Fitting a minibinder to a DUF38 domain protein

A surface that mixes hydrophobic side chains with charges and exposed backbone poses an awkward chemical problem. A binder can gain by covering the nonpolar parts, but any polar group it buries along the way loses its water and needs a new partner. The site studied here was such a surface, on a DUF38 domain-containing protein from Caenorhabditis, and the binder was a helical miniprotein of 68 residues. All structures and changes in binding were computed, and none was measured.

Target sequence: MSRPLSYLSLKCVILFLEPHSRFKVIASMPSLKFADLAIPFHIHNLDLEQSKFKINQAEFKFDMVKIFNKDKTRYNEYFRLTINYITHEYLTAQESIEKAMWYLAKKLFRDNMIVTNLSLRSEGEVRLTWLPFDLKLKTHRLFVGQGASLIQAKQLTRDCDPTIQRV

Starting binder: MSRSTRERLEKVRQYAEAKDFPSALREFRRLVASIDEDEANRAKTVGANIIAENGGSMEDILEILVFI

Structure prediction before any mutation:
Amino acid sequence: MSRPLSYLSLKCVILFLEPHSRFKVIASMPSLKFADLAIPFHIHNLDLEQSKFKINQAEFKFDMVKIFNKDKTRYNEYFRLTINYITHEYLTAQESIEKAMWYLAKKLFRDNMIVTNLSLRSEGEVRLTWLPFDLKLKTHRLFVGQGASLIQAKQLTRDCDPTIQRV
Amino acid sequence: MSRSTRERLEKVRQYAEAKDFPSALREFRRLVASIDEDEANRAKTVGANIIAENGGSMEDILEILVFI
């Protein structure tokens, strides 16, 4: 029987995992749940947009595509999820892209995550509807794109006082 | 994909057709744990479509694609 990792070694491993990898590891090893909950989530770069988000180097992009049959007389609509450069196309579950992104945000983004650089981008001064309304992010630097909602940006970071730039 | 992977995906399909999505996801997780990353990525697309074709939830589809 192999020797279990020490708490310190477990903390080091968990601290350096990307968030989606960290979730996979914890899901496969439930005994790590308490260690995971005790260790902060530190993200260097978090970029949030209407149909994609990026956590450090991991980009999650959603779109809808039509795929026609050979005779081009019929088509199916698919969600397309691209994680970095790997693309998965699947039939719609009759839910929106925003709902899919909301589900991922609920599982990937914790209350009180620590984010060095937070970037919000949108169009038309419209809120990103896929973000959970109660999500709070402890942020050092906040970059708000021209079309992003400053109100939403301030709501996300309401428990801290980041350096804010309009970009 | 290997014959073994296709056979295990058929077991996932049997569970999904029975609307037993928890068992379908459990079987799929066991499959992914036993194959390399390239084959796992191909299997994830197939598994997601199995769930979608049988009326599974977006949450279950995303579990396959992102968290498994």

The target offered a strand region, including F79, L81 and H88 through L91, beside a helical region carrying F23, K24, A100, Y103, L104 and K107. The binder's third helix lay along the strands, making hydrogen bonds through T45 and N49. Its fourth helix reached both regions with M58, I61, L62, L65, V66 and F67. Each trial was made on the parent, meaning the best design up to that point. Substitutions always refer to the binder.

Trial 1. Here M58->D/I61->F was predicted to lower binding sharply. In the parent, M58 lay among target F79, Y90, E95 and A100, and I61 rested against target Y90. The variant could not be placed with confidence, so its contacts are unknown. Aspartate may have been repelled by target E95, or phenylalanine may have crowded the tyrosine. The starting design remained the parent.

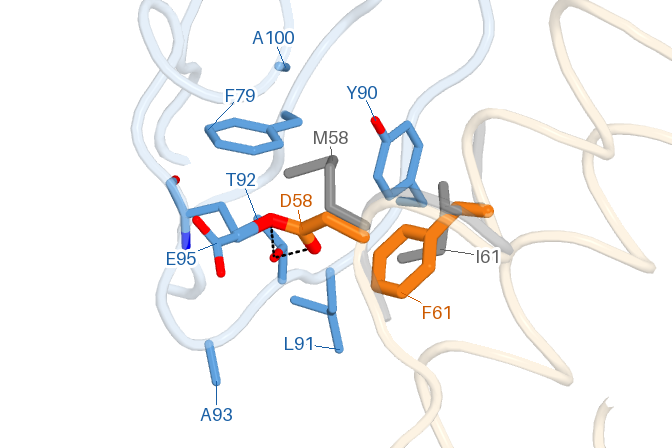
M58->D/I61->F near target F79, Y90, E95 and A100, with old side chains in gray, new ones in orange and target residues in blue. Throughout, dashed lines are the polar contacts of just the one model drawn; some don't hold up in repeat predictions, and the text doesn't count them.

Trial 2. Following T45->W/F67->L, predicted binding was greatly reduced. Tryptophan lay against target H88 and E89 but lost threonine's hydrogen bond to H88. Leucine kept target L104 and K107 while giving up F23 and L108. The binder also shifted, separating its N41 from target I86 and breaking the hydrogen bonds from its N49 to the target backbone. The bulky indole could have displaced the third helix, though neither substitution was tested alone. The pair was dropped.

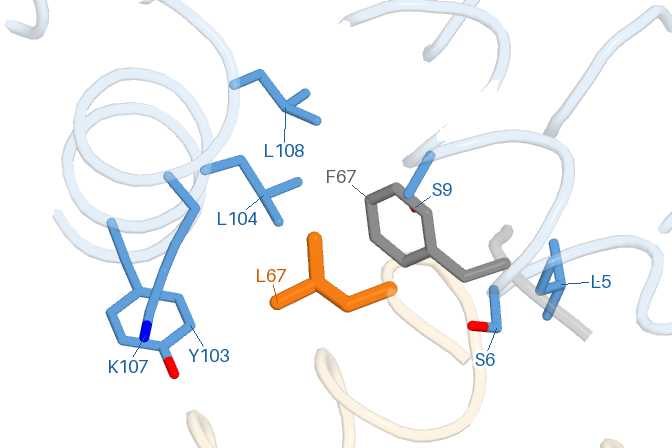
F67->L beside target Y103, L104, K107 and L108.

Trial 3. T45->V/L65->I on the target meant a probable impairment. Valine has roughly threonine's shape without its hydroxyl, and it only grazed target H88. Isoleucine, which branches closer to the backbone than leucine, kept target H88 and Y90 but no longer reached L81. Binder N49 also lost its bond to the backbone of target L91. Two conservative changes had thus removed specific contacts, and neither was kept.

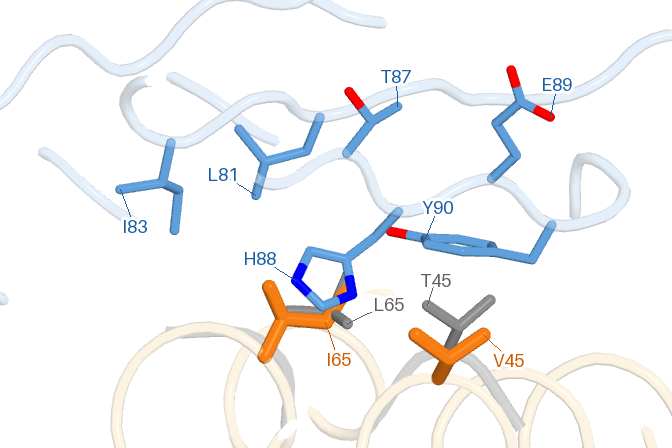
L65->I and T45->V among target L81, H88, E89 and Y90.

Trial 4. The M58->Q variant was expected to bind more strongly than the parent. At the start of the fourth helix, glutamine kept methionine's contacts with target F79 and A100, and exchanged Y90 and E95 for Y103. Binder L62 also came into contact with target F62. Glutamine is nearly as long as methionine but ends in a neutral amide, which plausibly suited a spot bordered by tyrosines and charged residues. This variant became the parent.

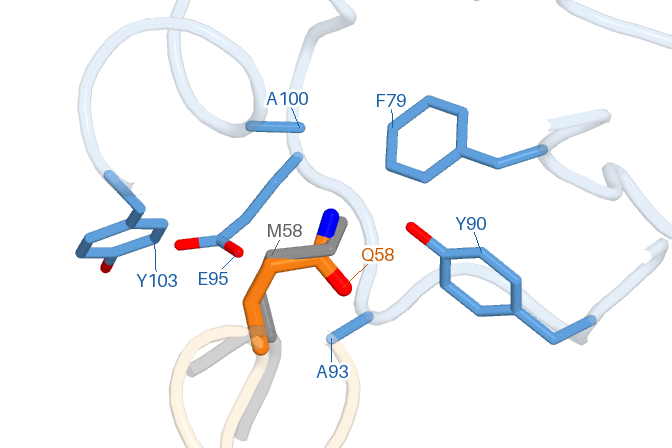
M58->Q among target F79, Y90, E95, A100 and Y103.

Trial 5. The computed verdict on K44->R/N49->H was much reduced binding. Arginine left a positive charge near target K24, just as lysine had. Histidine made only glancing contact with target Y90, whereas asparagine had lain against it and hydrogen-bonded to the backbone of E89 and L91. An asparagine amide can donate and accept at once, in a geometry that an imidazole ring may not reproduce. A new salt bridge from binder E37 to target K24 did not compensate, and the parent stood.

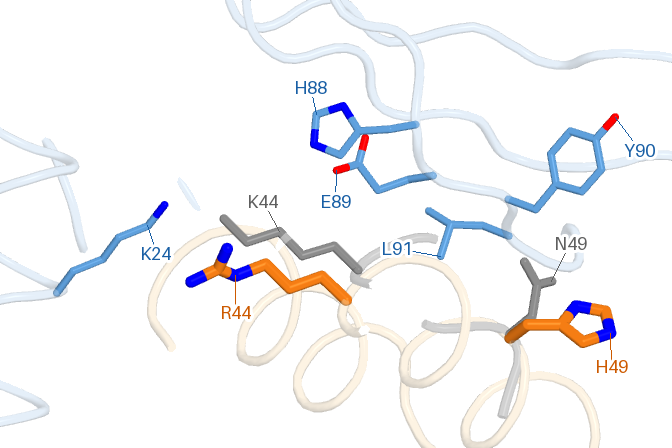
N49->H and K44->R with target K24, E89, Y90 and L91.

Trial 6. When Q58->L was modeled, the complex was destabilized. Leucine still touched target A100 and Y103, but it left F79 for the charged E95 and K99. The contacts of binder A52 with target L91 and of binder L62 with target F62 also disappeared. A branched hydrocarbon seemingly fitted this partly polar spot less well than a slender side chain with an amide tip. Glutamine was retained.

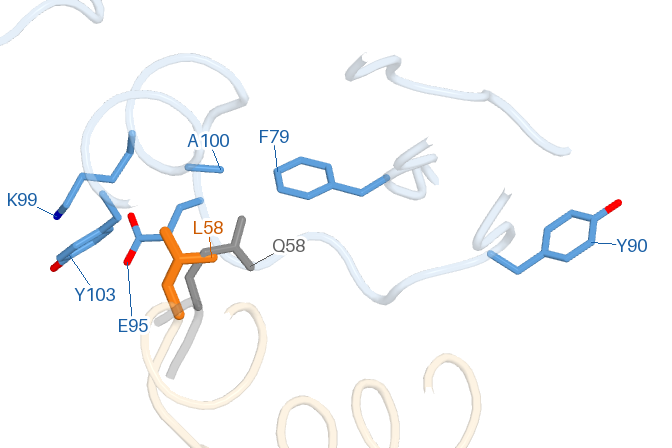
Q58->L among target F79, E95, K99, A100 and Y103.

Trial 7. Here Q58->G/F67->Y lowered predicted binding. Glycine gave up glutamine's hold on target F79 and A100 and scarcely met Y103. Tyrosine kept target F23, K107 and L108, traded L104 for A27, and added a hydrogen bond to the backbone of K107. That bond did not make the pair favorable, perhaps because glycine both removed contact surface and loosened the helix. Tyrosine's own effect remained unknown, and both substitutions were set aside.

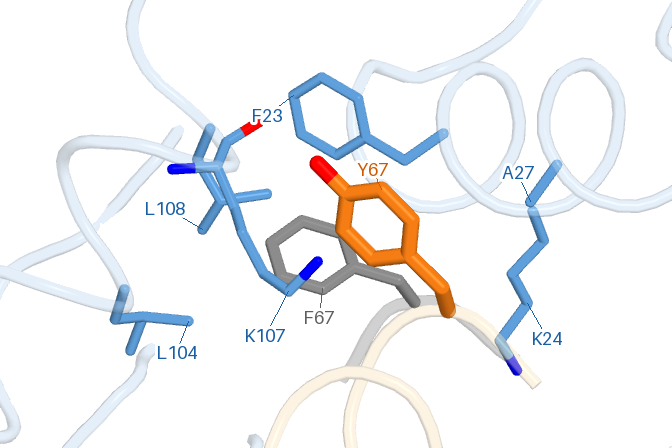
F67->Y beside target F23, A27, L104, K107 and L108.

Trial 8. Following N49->M/L62->M, binding was predicted to be far weaker, and no reliable arrangement of the complex emerged. Methionine could not offer the amide with which N49 had bound the target backbone. At position 62, a more flexible chain replaced a leucine seated among target F62, A100, Y103 and L104. The loss of the amide echoed trial 5, although either change could have contributed. The parent was unchanged.

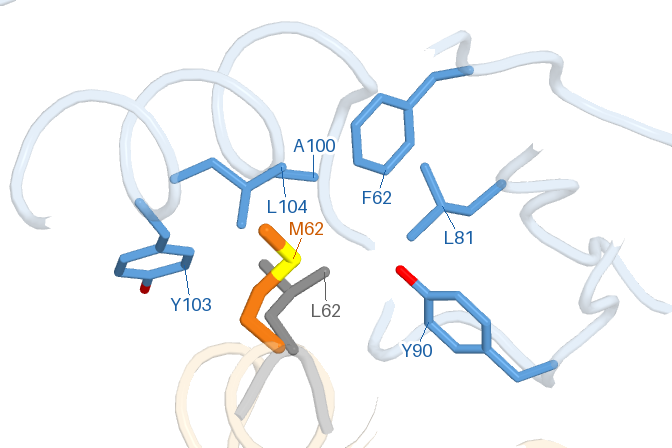
L62->M laid onto the parent's pose, among target F62, L81, A100, Y103 and L104.

Trial 9. N49->F/I61->F amounted to a probable severe impairment. Both original residues had touched target Y90, and the model found no convincing placement once both were aromatic. Phenylalanine at 49 could not hydrogen-bond to the target backbone, and two added rings may have overfilled the space around the tyrosine. Neither substitution was carried forward.

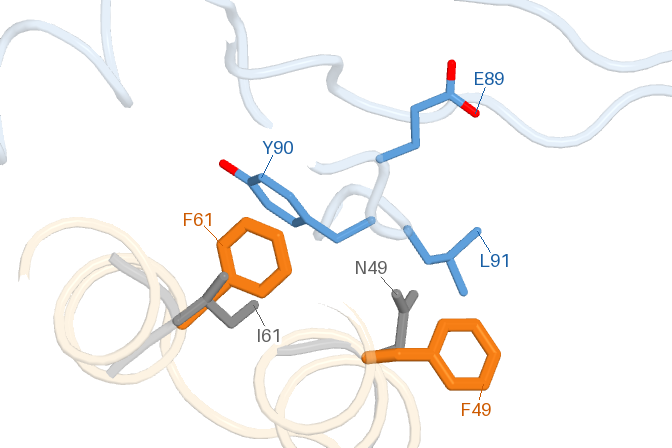
N49->F/I61->F laid onto the parent's pose, beside target E89, Y90 and L91.

Trial 10. The L62->F/L65->R variant would presumably bind far more weakly than the parent. The two leucines, a helical turn apart, had covered much of the site's nonpolar center, with L65 against target L81, H88 and Y90. The variant's position on the target was too uncertain to interpret. Burying arginine there would be expected to carry a heavy desolvation cost, but this trial could not separate that from the effect of the larger ring at 62. It was discarded.

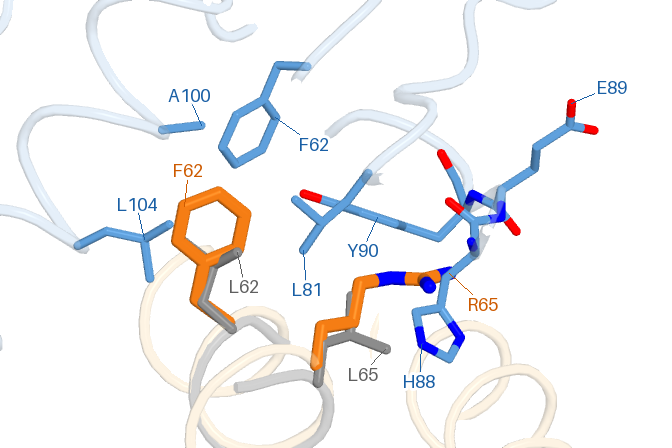
L62->F/L65->R laid onto the parent's pose, among target F62, L81, H88, Y90 and L104.

Trial 11. The predicted verdict on L62->F/I68->M was improved binding. The new phenylalanine kept leucine's contacts with target F62, A100 and L104, and reached L81 in place of Y103. Terminal residue 68 only brushed target K24, before and after. Elsewhere, binder R29 met target S28, binder F67 met target A27, and the backbone of binder V66 hydrogen-bonded to target H20.

Fuller occupation of the hydrophobic pocket was the likelier explanation, although a contribution from methionine was not excluded. Since the ring could be accommodated, arginine became the main suspect in trial 10. Both substitutions entered the parent.

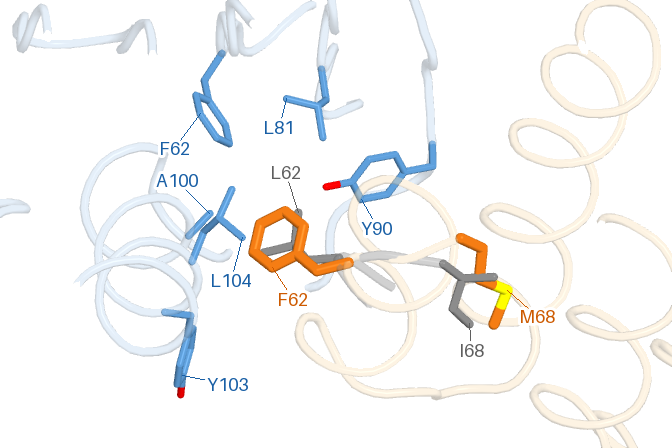
L62->F/I68->M, with target F62, L81, A100, Y103 and L104 drawn.

Trial 12. When L65->Y was modeled, the complex was strongly destabilized. Tyrosine touched the same target residues as leucine, namely L81, H88 and Y90. The losses appeared along the binder's third helix, where N41 left target I86, T45 lost its bond to target H88, and A48 left target Y90. The larger side chain may have wedged that helix away from the strand, showing how a substitution can keep its own partners while costing other residues theirs. Leucine stayed.

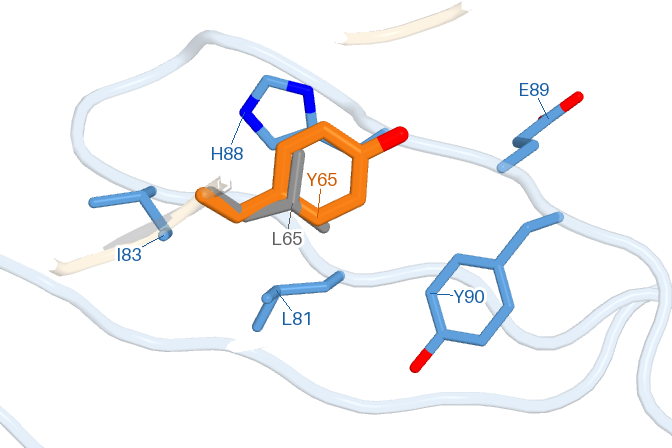
L65->Y among target L81, I83, H88 and Y90.

Trial 13. Here Q58->G/M68->E was computed to lower binding substantially. In this parent, Q58 lay against target F79, Y90 and A100 and hydrogen-bonded to Y90, all of which glycine forfeited. Glutamate at 68 remained at the fringe of target K24 and formed no salt bridge, so opposite charges in the same neighborhood did not guarantee an ion pair. The contacts with target H20, A27 and S28 gained in trial 11 also vanished. The parent was kept.

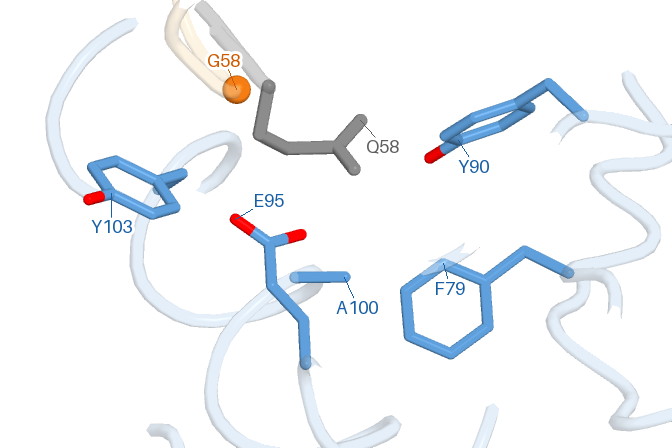
Q58->G near target F79, Y90, E95, A100 and Y103.

Trial 14. Following F67->G, predicted binding fell steeply, and the binder no longer had a well-defined place on the target. The phenylalanine had spanned target F23, A27, L104, K107 and L108 from the end of the fourth helix. Glycine removed that whole surface and may also have let the helix fray. As a single substitution, it indicated that position 67 needed a side chain, without establishing which kind. It was not adopted.

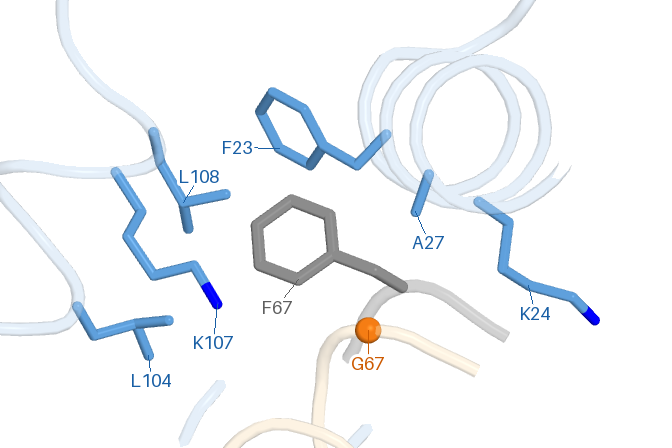
F67->G beside target F23, A27, L104, K107 and L108.

Trial 15. N41->W/F62->A was a probable large impairment, with no trustworthy model of the bound state. Alanine would leave mostly empty the pocket formed by target F62, L81, A100 and L104. Tryptophan meanwhile added considerable bulk where binder N41 had rested on target I86. The cavity seemed a sufficient explanation, but the effects were not separated, and the parent stood.

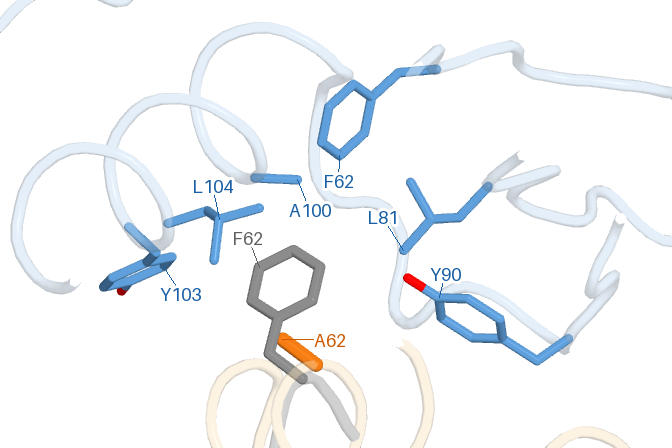
F62->A laid onto the parent's pose, among target F62, L81, A100 and L104.

Trial 16. The E53->K/E63->F variant was expected to bind more weakly than the parent. Lysine reached target L91 from a position that had made no lasting contact. E63 had formed a salt bridge with target K107 in the starting design but by now only skimmed K107 and A27, and phenylalanine found no steady partner there. These contacts did not readily explain the decline, though losing two acids near a lysine-bearing surface may have mattered. Neither change was kept.

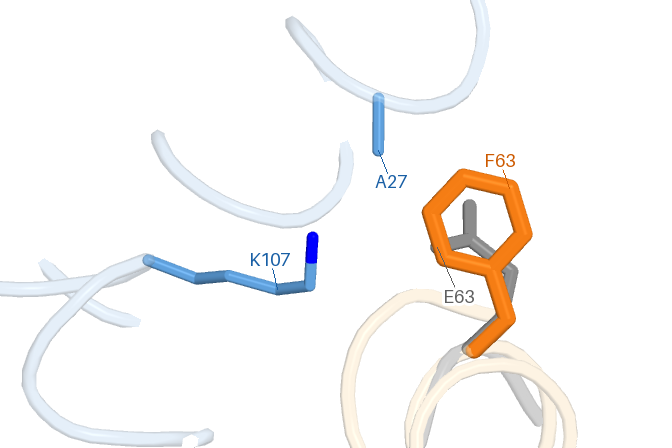
E63->F near target A27 and K107.

Trial 17. The modeled verdict on E63->D/F67->L was improved binding. Aspartate, though shorter than glutamate, restored the salt bridge with target K107. Leucine held target F23, A27 and K107 while releasing L104 and L108. Binder F62 added target Y103 and K107, and binder K44 settled against target H88, although binder Q58 loosened its packing with target Y90 and A100.

The ion pair and a small readjustment of the helix may have worked together, so neither substitution could take sole credit. Leucine's acceptability here pointed to T45->W as the likelier problem in trial 2. This variant became the parent.

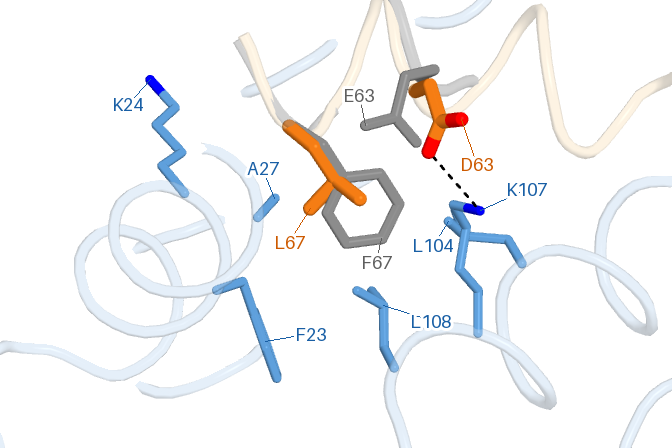
F67->L and E63->D beside target F23, A27, L104 and K107.

Trial 18. When I61->M/L67->R was modeled, the complex was greatly destabilized. Methionine lay against target Y90 as isoleucine had. Arginine kept target A27 and K107 but lost F23, and it brought a positive charge close to that of K107. Binder E59 left target Y103 for a salt bridge with K107, while binder R29 and K44 lost their packing against the target. Charge repulsion and poorer hydrophobic cover at 67 were the more plausible causes, and the pair was dropped.

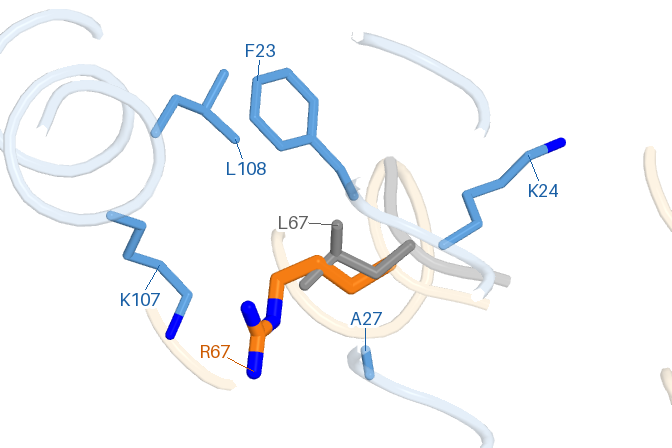
L67->R beside target F23, K24, A27 and K107.

Trial 19. Here T45->S/A52->N lowered computed binding. Serine preserved the hydrogen bond to target H88. Asparagine at 52, where alanine had hardly reached target L91, bonded to that residue's backbone, but binder N49 lost its own bond there. Binder K44 and A48 also slipped from target H88 and Y90, respectively. The new asparagine may simply have competed with the old one, and threonine's methyl group may have helped seat the helix. The parent was retained.

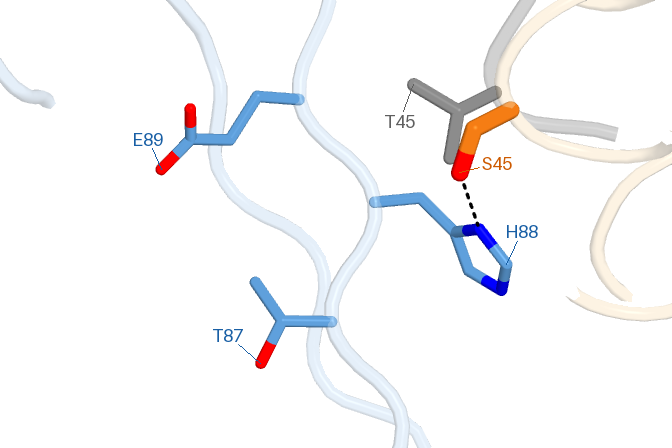
T45->S beside target T87, H88 and E89.

The best design overall came from trial 17. It carried M58->Q/L62->F/E63->D/F67->L/I68->M, had a confidently modeled interface, and was predicted to bind far better than the starting design.

Final binder: MSRSTRERLEKVRQYAEAKDFPSALREFRRLVASIDEDEANRAKTVGANIIAENGGSQEDIFDILVLM

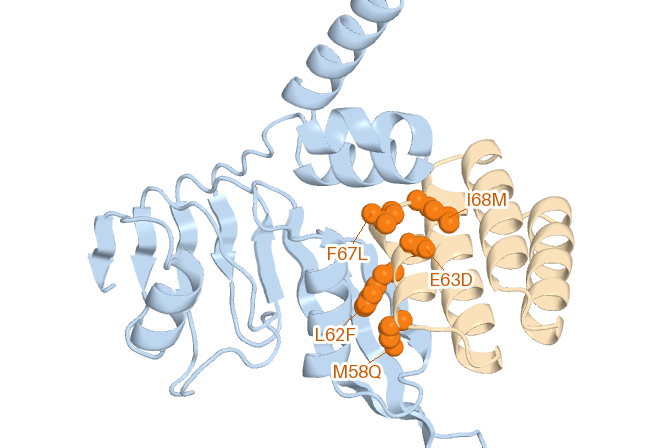
The whole final complex, with the target in pale blue, the binder in pale orange and side chains that differ from the start as orange spheres.

For this target, the predictions favored a closely fitted hydrophobic face on the binder's fourth helix. Phenylalanine at 62 filled the pocket around target F62, L81, A100 and L104. Leucine at 65 covered target L81, H88 and Y90, flanked by I61 against target Y90 and V66 against target F60, L104 and L108. Position 67 was served by a nonpolar side chain able to reach target F23, and leucine sufficed when paired with D63.

Around that core, the models favored particular polar partners: glutamine at 58 for target Y90, aspartate at 63 for target K107, threonine at 45 for target H88, and asparagine at 49 for the backbone of target E89 and L91. Every variant that replaced T45 or N49 fared worse, although each also carried a second change.

The clearest things to avoid, each tested alone, were leucine at 58, tyrosine at 65 and glycine at 67. Paired substitutions also argued, less directly, against arginine at 65 or 67, glycine or aspartate at 58, alanine at 62, and large rings at 45, 49 or 61. Across the site, the predictions favored filling the hydrophobic pocket while leaving the third helix's hydrogen bonds to the target strand intact.